# Editing a nanobody against RNA polymerase subunit Rpo11

Rpo11 is a subunit of DNA-directed RNA polymerase. The site considered here combines helices, strands and a connecting loop, with aromatic side chains lying among charged ones.

Target sequence, possibly a single domain of the protein: MQIVEVIMMKINIIENTKGKLKLEVDTDLAFLNLINDYLWRIKDVDIAAFTRKHPYIATPEIMVKSRNPKKSLLNAVKKIKLDVTSLKKQAERDLAE

Starting nanobody (VHH): QVQLVESGGGLAQAGGSLRLSCAASGRTISGAAVAWFRQPPGKEREFVAAGNPSGDITYYADSVKGRFTISRDNAKNTVYLQMNSLKPEDTAVYYCAAYEKGSSPYSPGSSYWGQGTQVTVSS

Backbone model:
Amino acid sequence: MQIVEVIMMKINIIENTKGKLKLEVDTDLAFLNLINDYLWRIKDVDIAAFTRKHPYIATPEIMVKSRNPKKSLLNAVKKIKLDVTSLKKQAERDLAE
Amino acid sequence: QVQLVESGGGLAQAGGSLRLSCAASGRTISGAAVAWFRQPPGKEREFVAAGNPSGDITYYADSVKGRFTISRDNAKNTVYLQMNSLKPEDTAVYYCAAYEKGSSPYSPGSSYWGQGTQVTVSS
């Protein structure tokens, strides 16, 4: 179980079976949509989806199907970090006088 | 440049059917995963359906499972959403997306969202 309580979103595992990982993530849908976009681009990911069961009050869920969904999710997050780092470097160059 | 164009929306009666199309231009979608999203009036965009690049693995939101079917025709560079047993709650602007494996969301030509197609289901 990977719950981080300090300044990060709360993550609960709903399902963790062979080839499928479903998480409840206490964050807004824009961030889940970002993670979902990156997951789809990971080579071994077959399905990435996010939903909210109750539009006003339910905690959003993200679901990953792949050969190794935990590794797939970690790879997606790693790619997000790399792209953000690249964006920072580009901004430093392009916004310098 | 890759562009996605949704079509096939319109007005339907409850219980009716519509078939949405998402035509891609500029690049083949044969290696891309595809998804449909919708935005109901005054609400956030929500997931509807998705399929892997080969089209043999699909996933549906619970609200549409059994009523909607995603499919693709790689020769026509087009993705479809067959919507049956339509309900007023299906009223939304429908968007398609394509995700090229190994690309970055910010890479040129990796994918674009379409303009959307309006679906209105009346009682």
């Amino acid at each position: 179980m990977q719950i981080v309580e300090v300044i990060m979103m709360k993550i609960n595992i709903i399902e963790n079976t062979k080839g499928k990982l479903k998480l409840e993530v206490d964050t807004d849908l824009a961030f889940l949509n970002l993670i979902n976009d990156y997951l789809w681009r990971i080579k071994d990911v077959d399905i990435a989806a996010f939903t909210r069961k109750h539009p006003y009050i339910a905690t959003p869920e993200i679901m990953v199907k792949s050969r190794n969904p935990k590794k797939s999710l970690l790879n997606a997050v790693k790619k997000i970090k790399l792209d953000v780092t690249s964006l920072k470097k580009q901004a430093e160059r392009d916004l310098a006088e | 440049q890759v562009q996605l164009v949704e079509s096939g929306g319109g007005l339907a009666q409850a219980g009716g059917s519509l078939r949405l199309s998402c035509a891609a231009s500029g690049r083949t979608i044969s290696g891309a995963a595809v998804a449909w999203f919708r935005q109901p009036p005054g609400k956030e965009r929500e997931f509807v359906a998705a399929g892997n690049p080969s089209g043999d693995i699909t996933y549906y939101a619970d609200s549409v499972k059994g009523r909607f079917t995603i499919s693709r025709d790689n020769a026509k560079n087009t993705v479809y959403l067959q919507m049956n047993s339509l309900k007023p709650e299906d009223t939304a602007v429908y968007y398609c997306a394509a995700y090229e494996k190994g690309s970055s969301p910010y890479s040129p030509g990796s994918s674009y969202w379409g303009q959307g197609t309006q679906v209105t289901v009346s009682s």

Residues are numbered sequentially along each chain, not by an antibody scheme. All structures and effects on binding were computed predictions, not measurements. Each design was made from and compared with the best one so far, called the baseline.

## Design 1: p.Tyr106Ser

Tyr106, in the binder's CDR3, only grazed target Leu34 and Tyr38. Incorporating p.Tyr106Ser was predicted to boost affinity, and the edit was kept. The serine lay against target Asp83 and hydrogen-bonded to it, suggesting that a small hydroxyl side chain served better than a poorly seated ring.

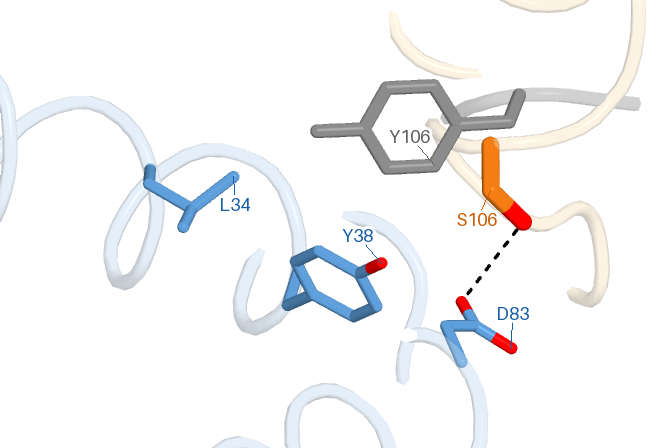
The p.Tyr106Ser edit, old side chain gray and new orange, with target Leu34, Tyr38 and Asp83 in blue. Dashes in these pictures mark polar contacts in a single prediction; the text follows the consensus of the predictions, so the two can differ.

## Design 2: p.Lys101Gly

CDR3 Lys101 hydrogen-bonded to the backbone of target Trp40, Ile42 and Val45 and rested against Trp40 and Arg41. With p.Lys101Gly, the design was expected to come out far behind the baseline, and it was dropped. No reliable pose emerged. Lysine's ammonium group suits a cluster of backbone carbonyls, so glycine probably removed an anchor.

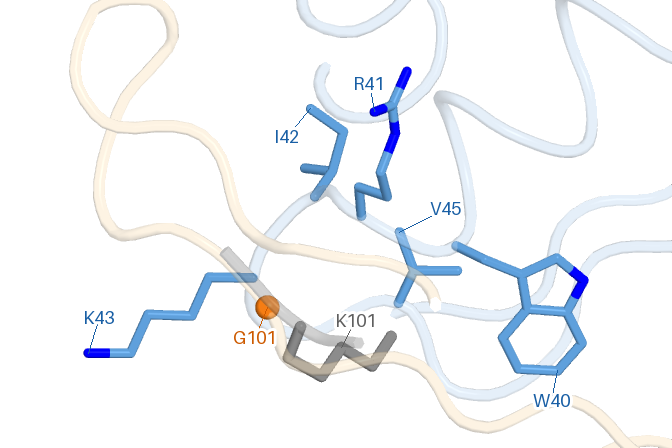
The p.Lys101Gly edit with target Trp40, Arg41, Ile42, Lys43 and Val45.

## Design 3: p.Ser111Gln

CDR3 Ser111 made marginal contact with target Arg41. The prediction for p.Ser111Gln was probably no real difference in affinity, so serine stayed. Glutamine also just brushed that arginine, and its extra reach apparently found no useful partner.

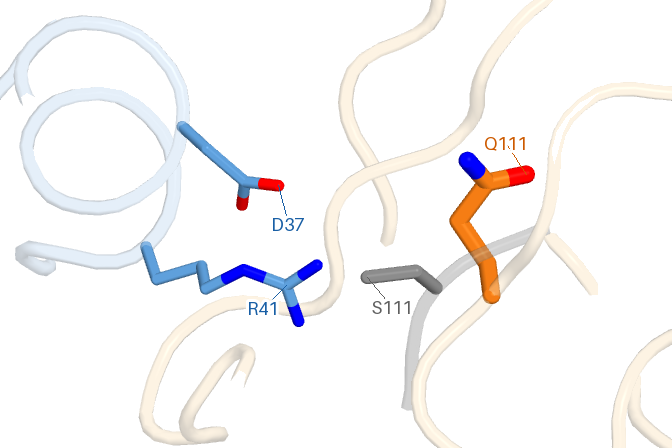
The p.Ser111Gln edit with target Asp37 and Arg41.

## Design 4: p.Ala33Ser/p.Ile57Ser

CDR1 Ala33 sat against target Trp40, and CDR2 Ile57 against target Asp46 and Ile47. With serine at both positions, modelled binding moved downward, and the baseline stood.

Binder Ser33 still met the tryptophan, while target Asp46 gained a hydrogen bond from Ser57 and contact with binder Asn52. These gains may not have repaid the loss of nonpolar surface, though neither edit was tried alone.

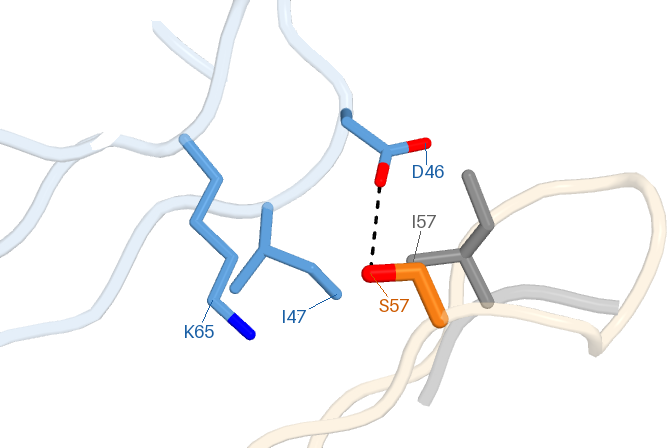
The p.Ile57Ser edit with target Asp46, Ile47 and Lys65.

## Design 5: p.Gly51Leu/p.Ile57Ser

In CDR2, Gly51 scarcely reached target Trp40, while Ile57 leaned on target Asp46 and Ile47. For the p.Gly51Leu/p.Ile57Ser variant, predicted binding strength grew, and both edits were carried forward.

Leu51 lightly touched target Trp40 and Ile47, and Ser57 skimmed target Asp46, Ile47 and Lys65, but the pose shifted. In the framework, Lys43 met target Tyr56, the Arg45 backbone hydrogen-bonded to target Asn33, and Phe47 reached target Phe50. Binder Glu44 lost its salt bridge to target Arg52, and binder Lys101 and Ser103 lost contacts with target Arg41. The benefit may have come from this reseating.

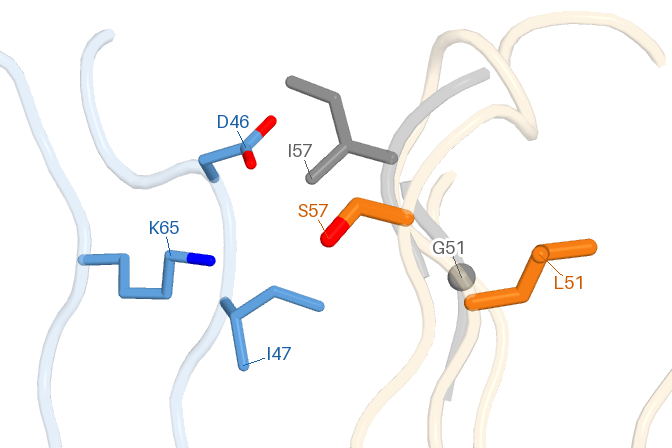
The p.Gly51Leu/p.Ile57Ser edits with target Asp46, Ile47 and Lys65.

## Design 6: p.Pro105Asp/p.Pro108Ile

In CDR3, the Pro105 backbone hydrogen-bonded to target Asn75, and Pro108 lay against target Arg41, Ile42 and Lys79. Introducing p.Pro105Asp/p.Pro108Ile was predicted to raise affinity, and this became the baseline.

Ile108 nestled against target Tyr38, Arg41 and Lys79, Asp105 loosely approached target Lys43, Lys71 and Asn75, and binder Pro53 gained contact with target Asp46. Isoleucine plausibly suited the ring and the hydrocarbon stems of the basic residues, while aspartate may have complemented the nearby lysines. Their contributions could not be separated.

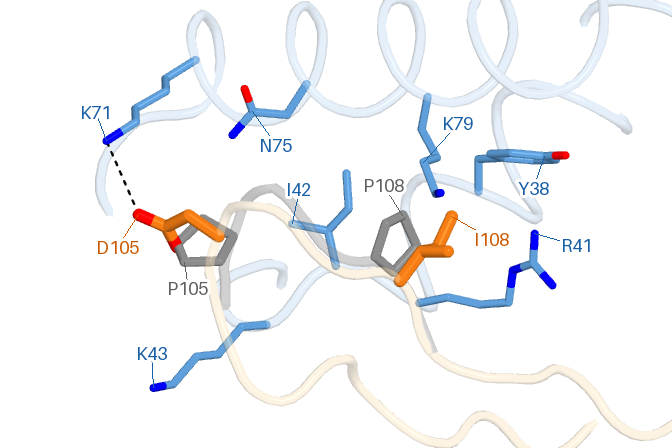
The p.Pro105Asp/p.Pro108Ile edits with target Tyr38, Arg41, Ile42, Lys43, Lys71, Asn75 and Lys79.

## Design 7: p.Asn52Lys/p.Tyr59Trp

CDR2 Asn52 hydrogen-bonded to target Asp46 and touched Ile47, while binder Tyr59 covered target Ile47, Ala49 and Met63. The p.Asn52Lys/p.Tyr59Trp design was expected to fall far behind the baseline and was set aside.

Lys52 touched target Asp46 without the hydrogen bond, and Trp59 exchanged target Ala49 for Lys65. Either larger side chain may have fitted this strand surface poorly, despite lysine's complementary charge.

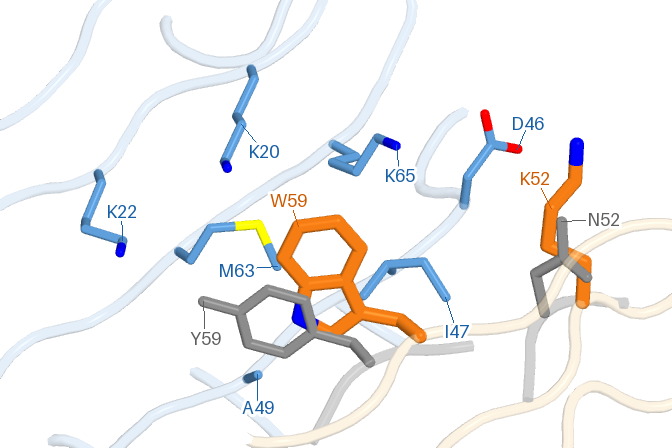
The p.Asn52Lys/p.Tyr59Trp edits with target Lys20, Lys22, Asp46, Ile47, Ala49, Met63 and Lys65.

## Design 8: p.Glu100Leu/p.Gly109Arg

CDR3 Glu100 grazed target Arg41, to which binder Gly109 hydrogen-bonded through its backbone. The computed verdict on p.Glu100Leu/p.Gly109Arg was probably unchanged affinity, and neither edit was kept.

Leu100 had no stable partner. Arg109 kept a backbone bond to target Arg41 and bonded to the backbone of target Trp40, Ile42, Lys43 and Val45. Meanwhile, binder Lys101 lost its bonds to Trp40 and Ile42, so one cation seemingly just displaced another.

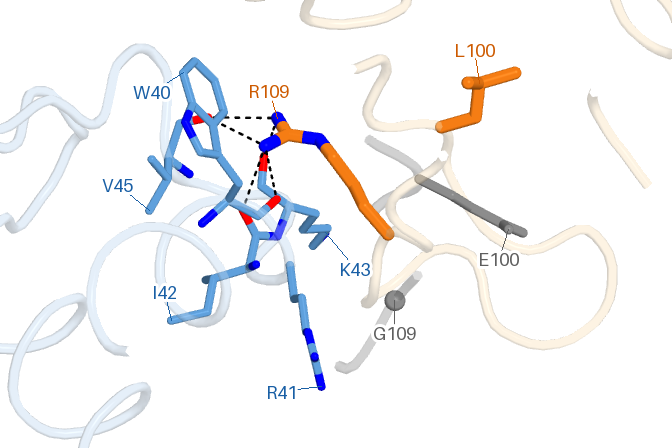
The p.Glu100Leu/p.Gly109Arg edits with target Trp40, Arg41, Ile42, Lys43 and Val45.

## Design 9: p.Ser57Gln/p.Gly109Trp

Binder Ser57 skimmed target Asp46, Ile47 and Lys65, and the Gly109 backbone held target Arg41. After p.Ser57Gln/p.Gly109Trp, modelled binding moved sharply downward, and the pair was discarded. The complex could not be placed with confidence. A rigid indole may have crowded CDR3, although the glutamine could also have contributed.

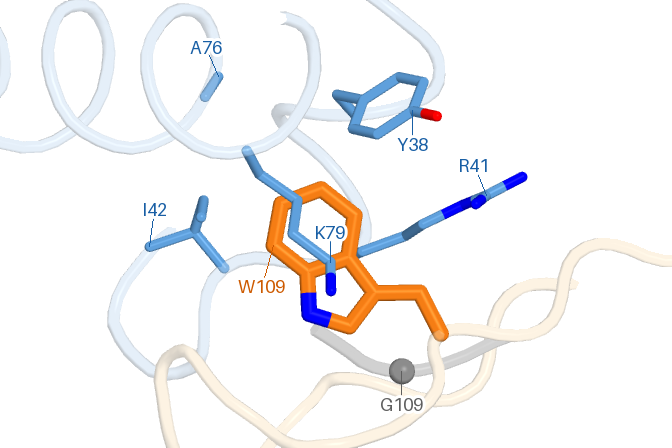
The p.Gly109Trp edit with target Tyr38, Arg41, Ile42, Ala76 and Lys79.

## Design 10: p.Pro53Gln

CDR2 Pro53 rested on target Asp46. For the p.Pro53Gln variant, predicted binding strength persisted, and the baseline was unchanged. Glutamine made no lasting target contact, which suggests that the proline's contact was dispensable.

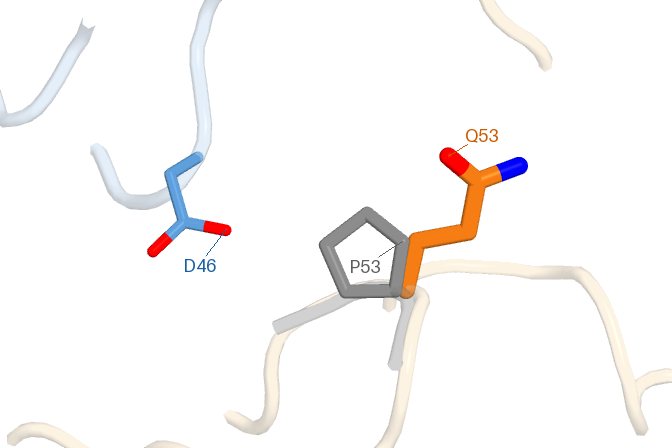
The p.Pro53Gln edit with target Asp46.

## Design 11: p.Tyr99Arg/p.Ser111Arg

In CDR3, Tyr99 lay against target Trp40, and Ser111 by now hydrogen-bonded to target Asp37. Incorporating p.Tyr99Arg/p.Ser111Arg was predicted to reduce affinity greatly, so neither edit was retained.

Both arginines formed salt bridges with target Asp37, but binder Lys101 lost its bonds to the backbone of target Trp40 and Ile42. Crowding positive charges beside target Arg41 and disturbing the lysine may have cost more than the bridges supplied.

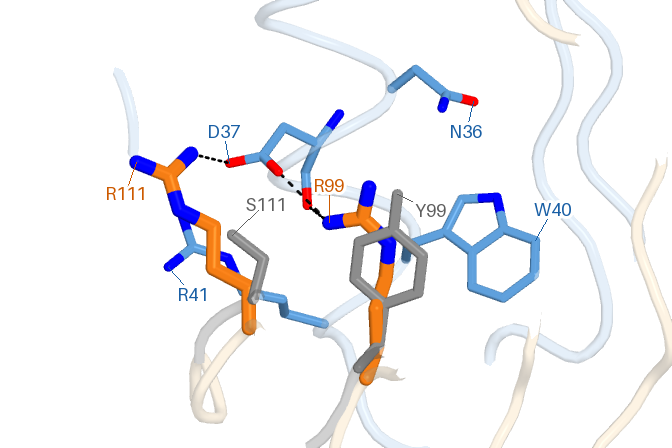
The p.Tyr99Arg/p.Ser111Arg edits with target Asn36, Asp37, Trp40 and Arg41.

## Design 12: p.Tyr99Val/p.Ser104Trp

Binder Tyr99 contacted target Trp40, while Ser104, further along CDR3, hardly reached target Lys43. The p.Tyr99Val/p.Ser104Trp design was expected to trail the baseline widely and was dropped. No dependable pose was available to explain why. Losing the aromatic partner of target Trp40 and adding bulk to the loop were both plausible causes.

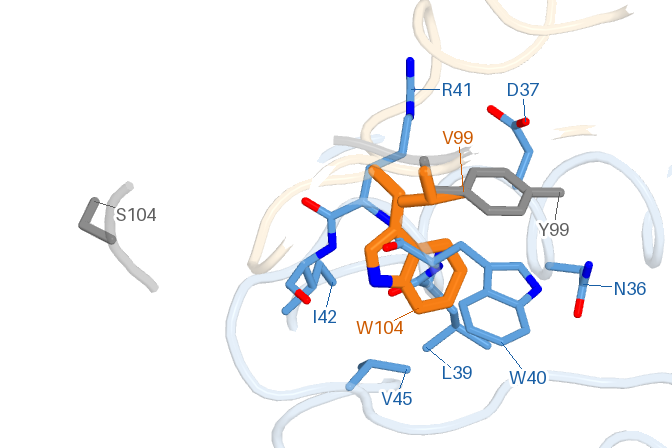
The p.Tyr99Val/p.Ser104Trp variant laid onto the baseline pose, with target Asn36, Asp37, Leu39, Trp40, Arg41, Ile42 and Val45.

## Design 13: p.Asp105Pro/p.Ser110Pro

CDR3 Asp105 lay loosely by target Lys43, Lys71 and Asn75, and binder Ser110 brushed target Arg41. The prediction for p.Asp105Pro/p.Ser110Pro was probably a large loss in affinity, and the baseline stood. The pose was uncertain. Earlier designs had accommodated Pro105, so backbone restriction at position 110 is a reasonable but untested suspect.

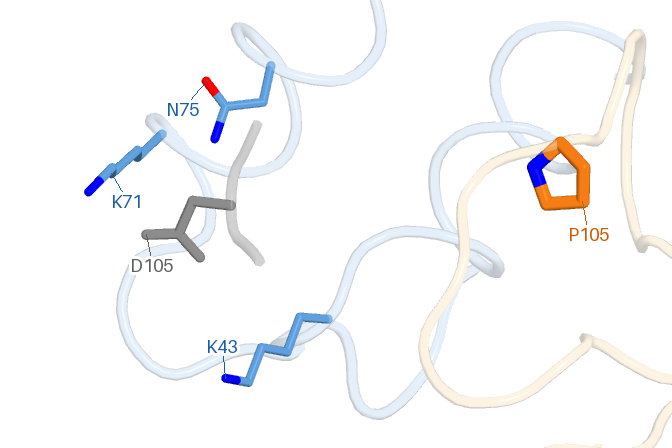
The p.Asp105Pro edit laid onto the baseline pose, with target Lys43, Lys71 and Asn75.

## Design 14: p.Ser57Pro

CDR2 Ser57 made only light contact with target Asp46, Ile47 and Lys65. Modelled binding moved far downward after p.Ser57Pro, so serine stayed.

Proline settled against target Ile47, but hydrogen bonds from binder Asn52 to target Asp46 and from binder Arg45 to target Asn33 disappeared. Since isoleucine and serine had both been accommodated here, proline's constrained backbone and missing amide hydrogen were the likelier problem.

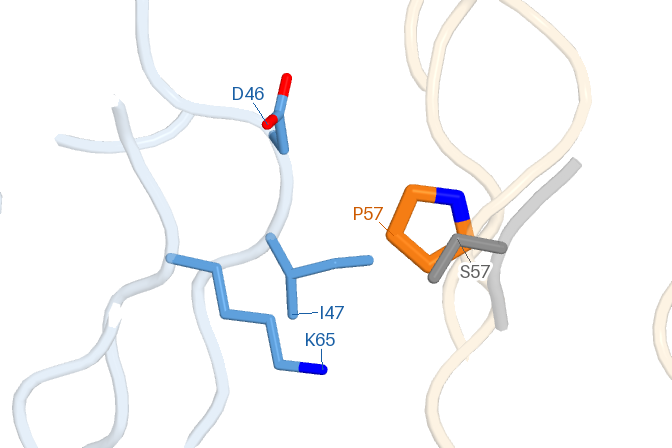
The p.Ser57Pro edit with target Asp46, Ile47 and Lys65.

## Design 15: p.Glu100Gln/p.Lys101Glu

Binder Glu100 grazed target Arg41, while Lys101 bonded to the backbone of target Trp40, Ile42 and Val45. For the p.Glu100Gln/p.Lys101Glu variant, predicted binding strength shrank drastically, and it was discarded. No trustworthy pose resulted. Glutamate cannot donate hydrogen bonds to carbonyls, so loss of the lysine anchor is a likely explanation, consistent with p.Lys101Gly.

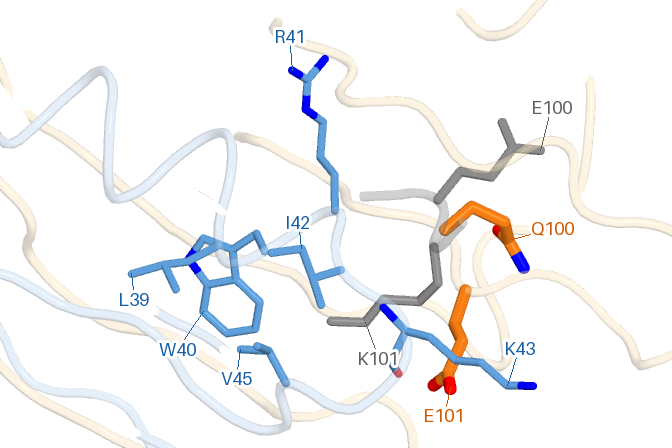
The p.Glu100Gln/p.Lys101Glu variant laid onto the baseline pose, with target Leu39, Trp40, Arg41, Ile42, Lys43 and Val45.

## Design 16: p.Thr28Pro/p.Ser111Ile

CDR1 Thr28 had no consistent target contact, whereas CDR3 Ser111 hydrogen-bonded to target Asp37. Introducing p.Thr28Pro/p.Ser111Ile was predicted to reduce affinity, and the edits were left out.

Pro28 likewise found no partner, and Ile111 leaned on target Arg41 in place of the hydrogen bond. Losing the hydroxyl may have mattered, though an indirect effect of proline could not be excluded.

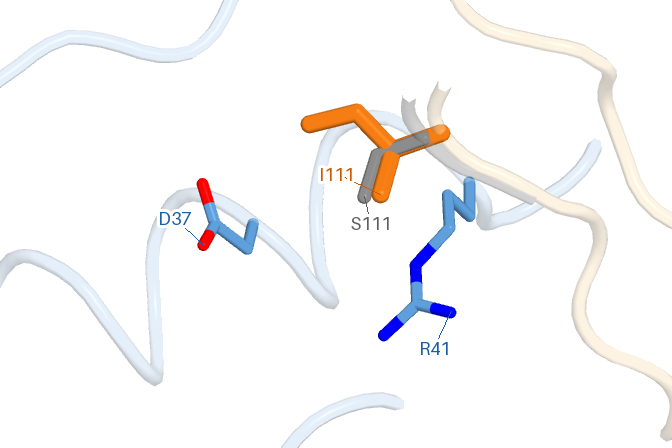
The p.Ser111Ile edit with target Asp37 and Arg41.

## Design 17: p.Ser103Thr/p.Ser110Thr

In CDR3, the Ser103 backbone hydrogen-bonded to target Lys43, and Ser110 just reached target Arg41. With threonine at both positions, the design was expected to come out level with the baseline, which was retained. Both contacts survived, presumably because neither a backbone bond nor a glancing touch was sensitive to an added methyl group.

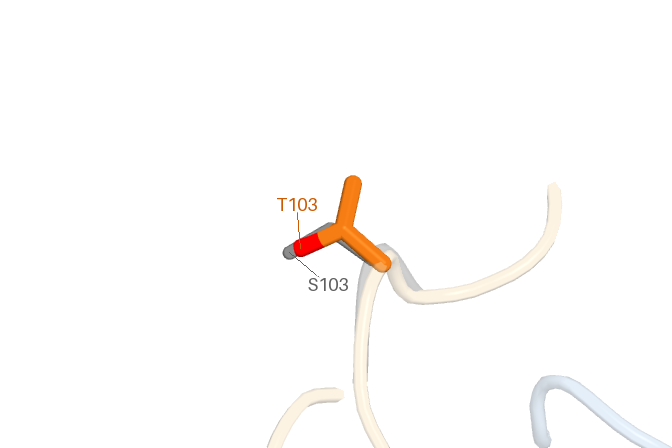
The p.Ser103Thr edit, with no target residue near enough to be drawn.

## Design 18: p.Ile108Val/p.Gly109Ala

Binder Ile108 fitted against target Tyr38, Arg41 and Lys79, and Gly109 bonded backbone to backbone with target Arg41. The computed verdict on p.Ile108Val/p.Gly109Ala was probably a large drop in affinity, and the pair was rejected.

Val108 kept the same partners. Ala109 still hydrogen-bonded to target Arg41 but lost the link between backbones, hinting that glycine helped the chains align. Valine's smaller surface may also have counted.

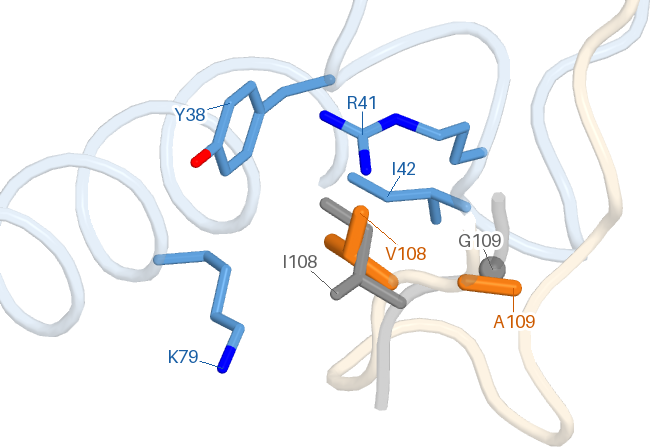
The p.Ile108Val/p.Gly109Ala edits with target Tyr38, Arg41, Ile42 and Lys79.

## Design 19: p.Leu51Tyr/p.Gly109Ala

CDR2 Leu51 lightly touched target Trp40 and Ile47, while CDR3 Gly109 paired with the backbone of target Arg41. After p.Leu51Tyr/p.Gly109Ala, modelled binding moved steeply downward, and the baseline stood.

Tyr51 only grazed target Trp40, and Ala109 again lacked the link between backbones. The repetition casts suspicion on alanine, though it was never tried alone. Size alone seems an insufficient explanation, because Arg109 had preserved that link in a design that held level.

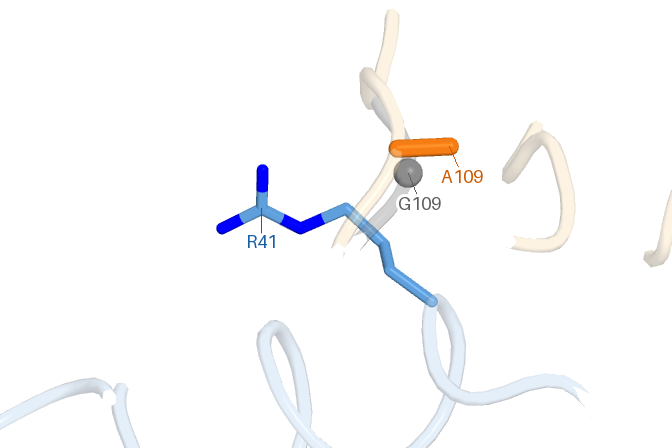
The p.Gly109Ala edit with target Arg41.

## The final design and what this target wants

Design 6, carrying p.Gly51Leu/p.Ile57Ser/p.Pro105Asp/p.Tyr106Ser/p.Pro108Ile, was the best overall. It was predicted to bind far better than the start, with a confidently modelled interface.

Final sequence: QVQLVESGGGLAQAGGSLRLSCAASGRTISGAAVAWFRQPPGKEREFVAALNPSGDSTYYADSVKGRFTISRDNAKNTVYLQMNSLKPEDTAVYYCAAYEKGSSDSSIGSSYWGQGTQVTVSS

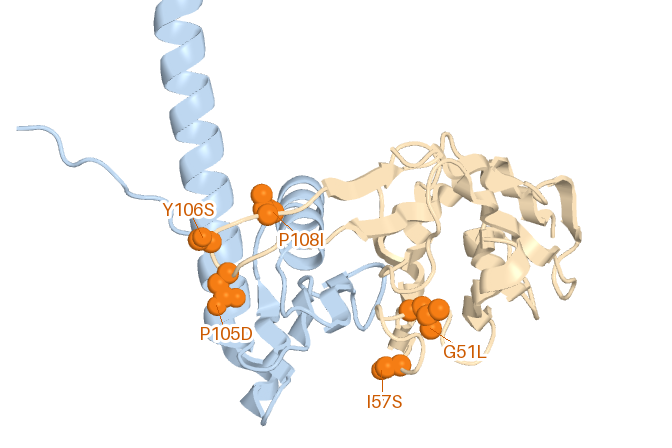
The whole final complex, target pale blue and binder pale orange, with side chains that differ from the start as orange spheres.

The predictions favored a CDR3 that gripped the target from Asp37 to Val45. On the binder, that meant a cationic donor at Lys101 for the target's carbonyls, an aromatic ring at Tyr99 against target Trp40, a branched hydrophobe at Ile108, and a small hydroxyl at Ser111 for target Asp37. Binder Gly102 and Gly109 supplied backbone bonds to target Arg41, and serine was preferred to tyrosine at 106.

Along the target's strands, the favored design placed the amide of binder Asn52 at target Asp46 and the ring of binder Tyr59 over target Ile47, Ala49 and Met63. Framework Phe37 and Phe47 covered target Phe50, while the binder's small Ala33 and Ala50 lay against target Trp40.

The predictions disfavored removing binder Lys101 or placing proline at 57. With less certainty, because the edits came in pairs, they also argued against replacing Tyr99, enlarging 52 and 59 together, alanine or tryptophan at 109, and proline at 110. New salt bridges brought no predicted gain when existing bonds to the target's backbone were given up alongside them.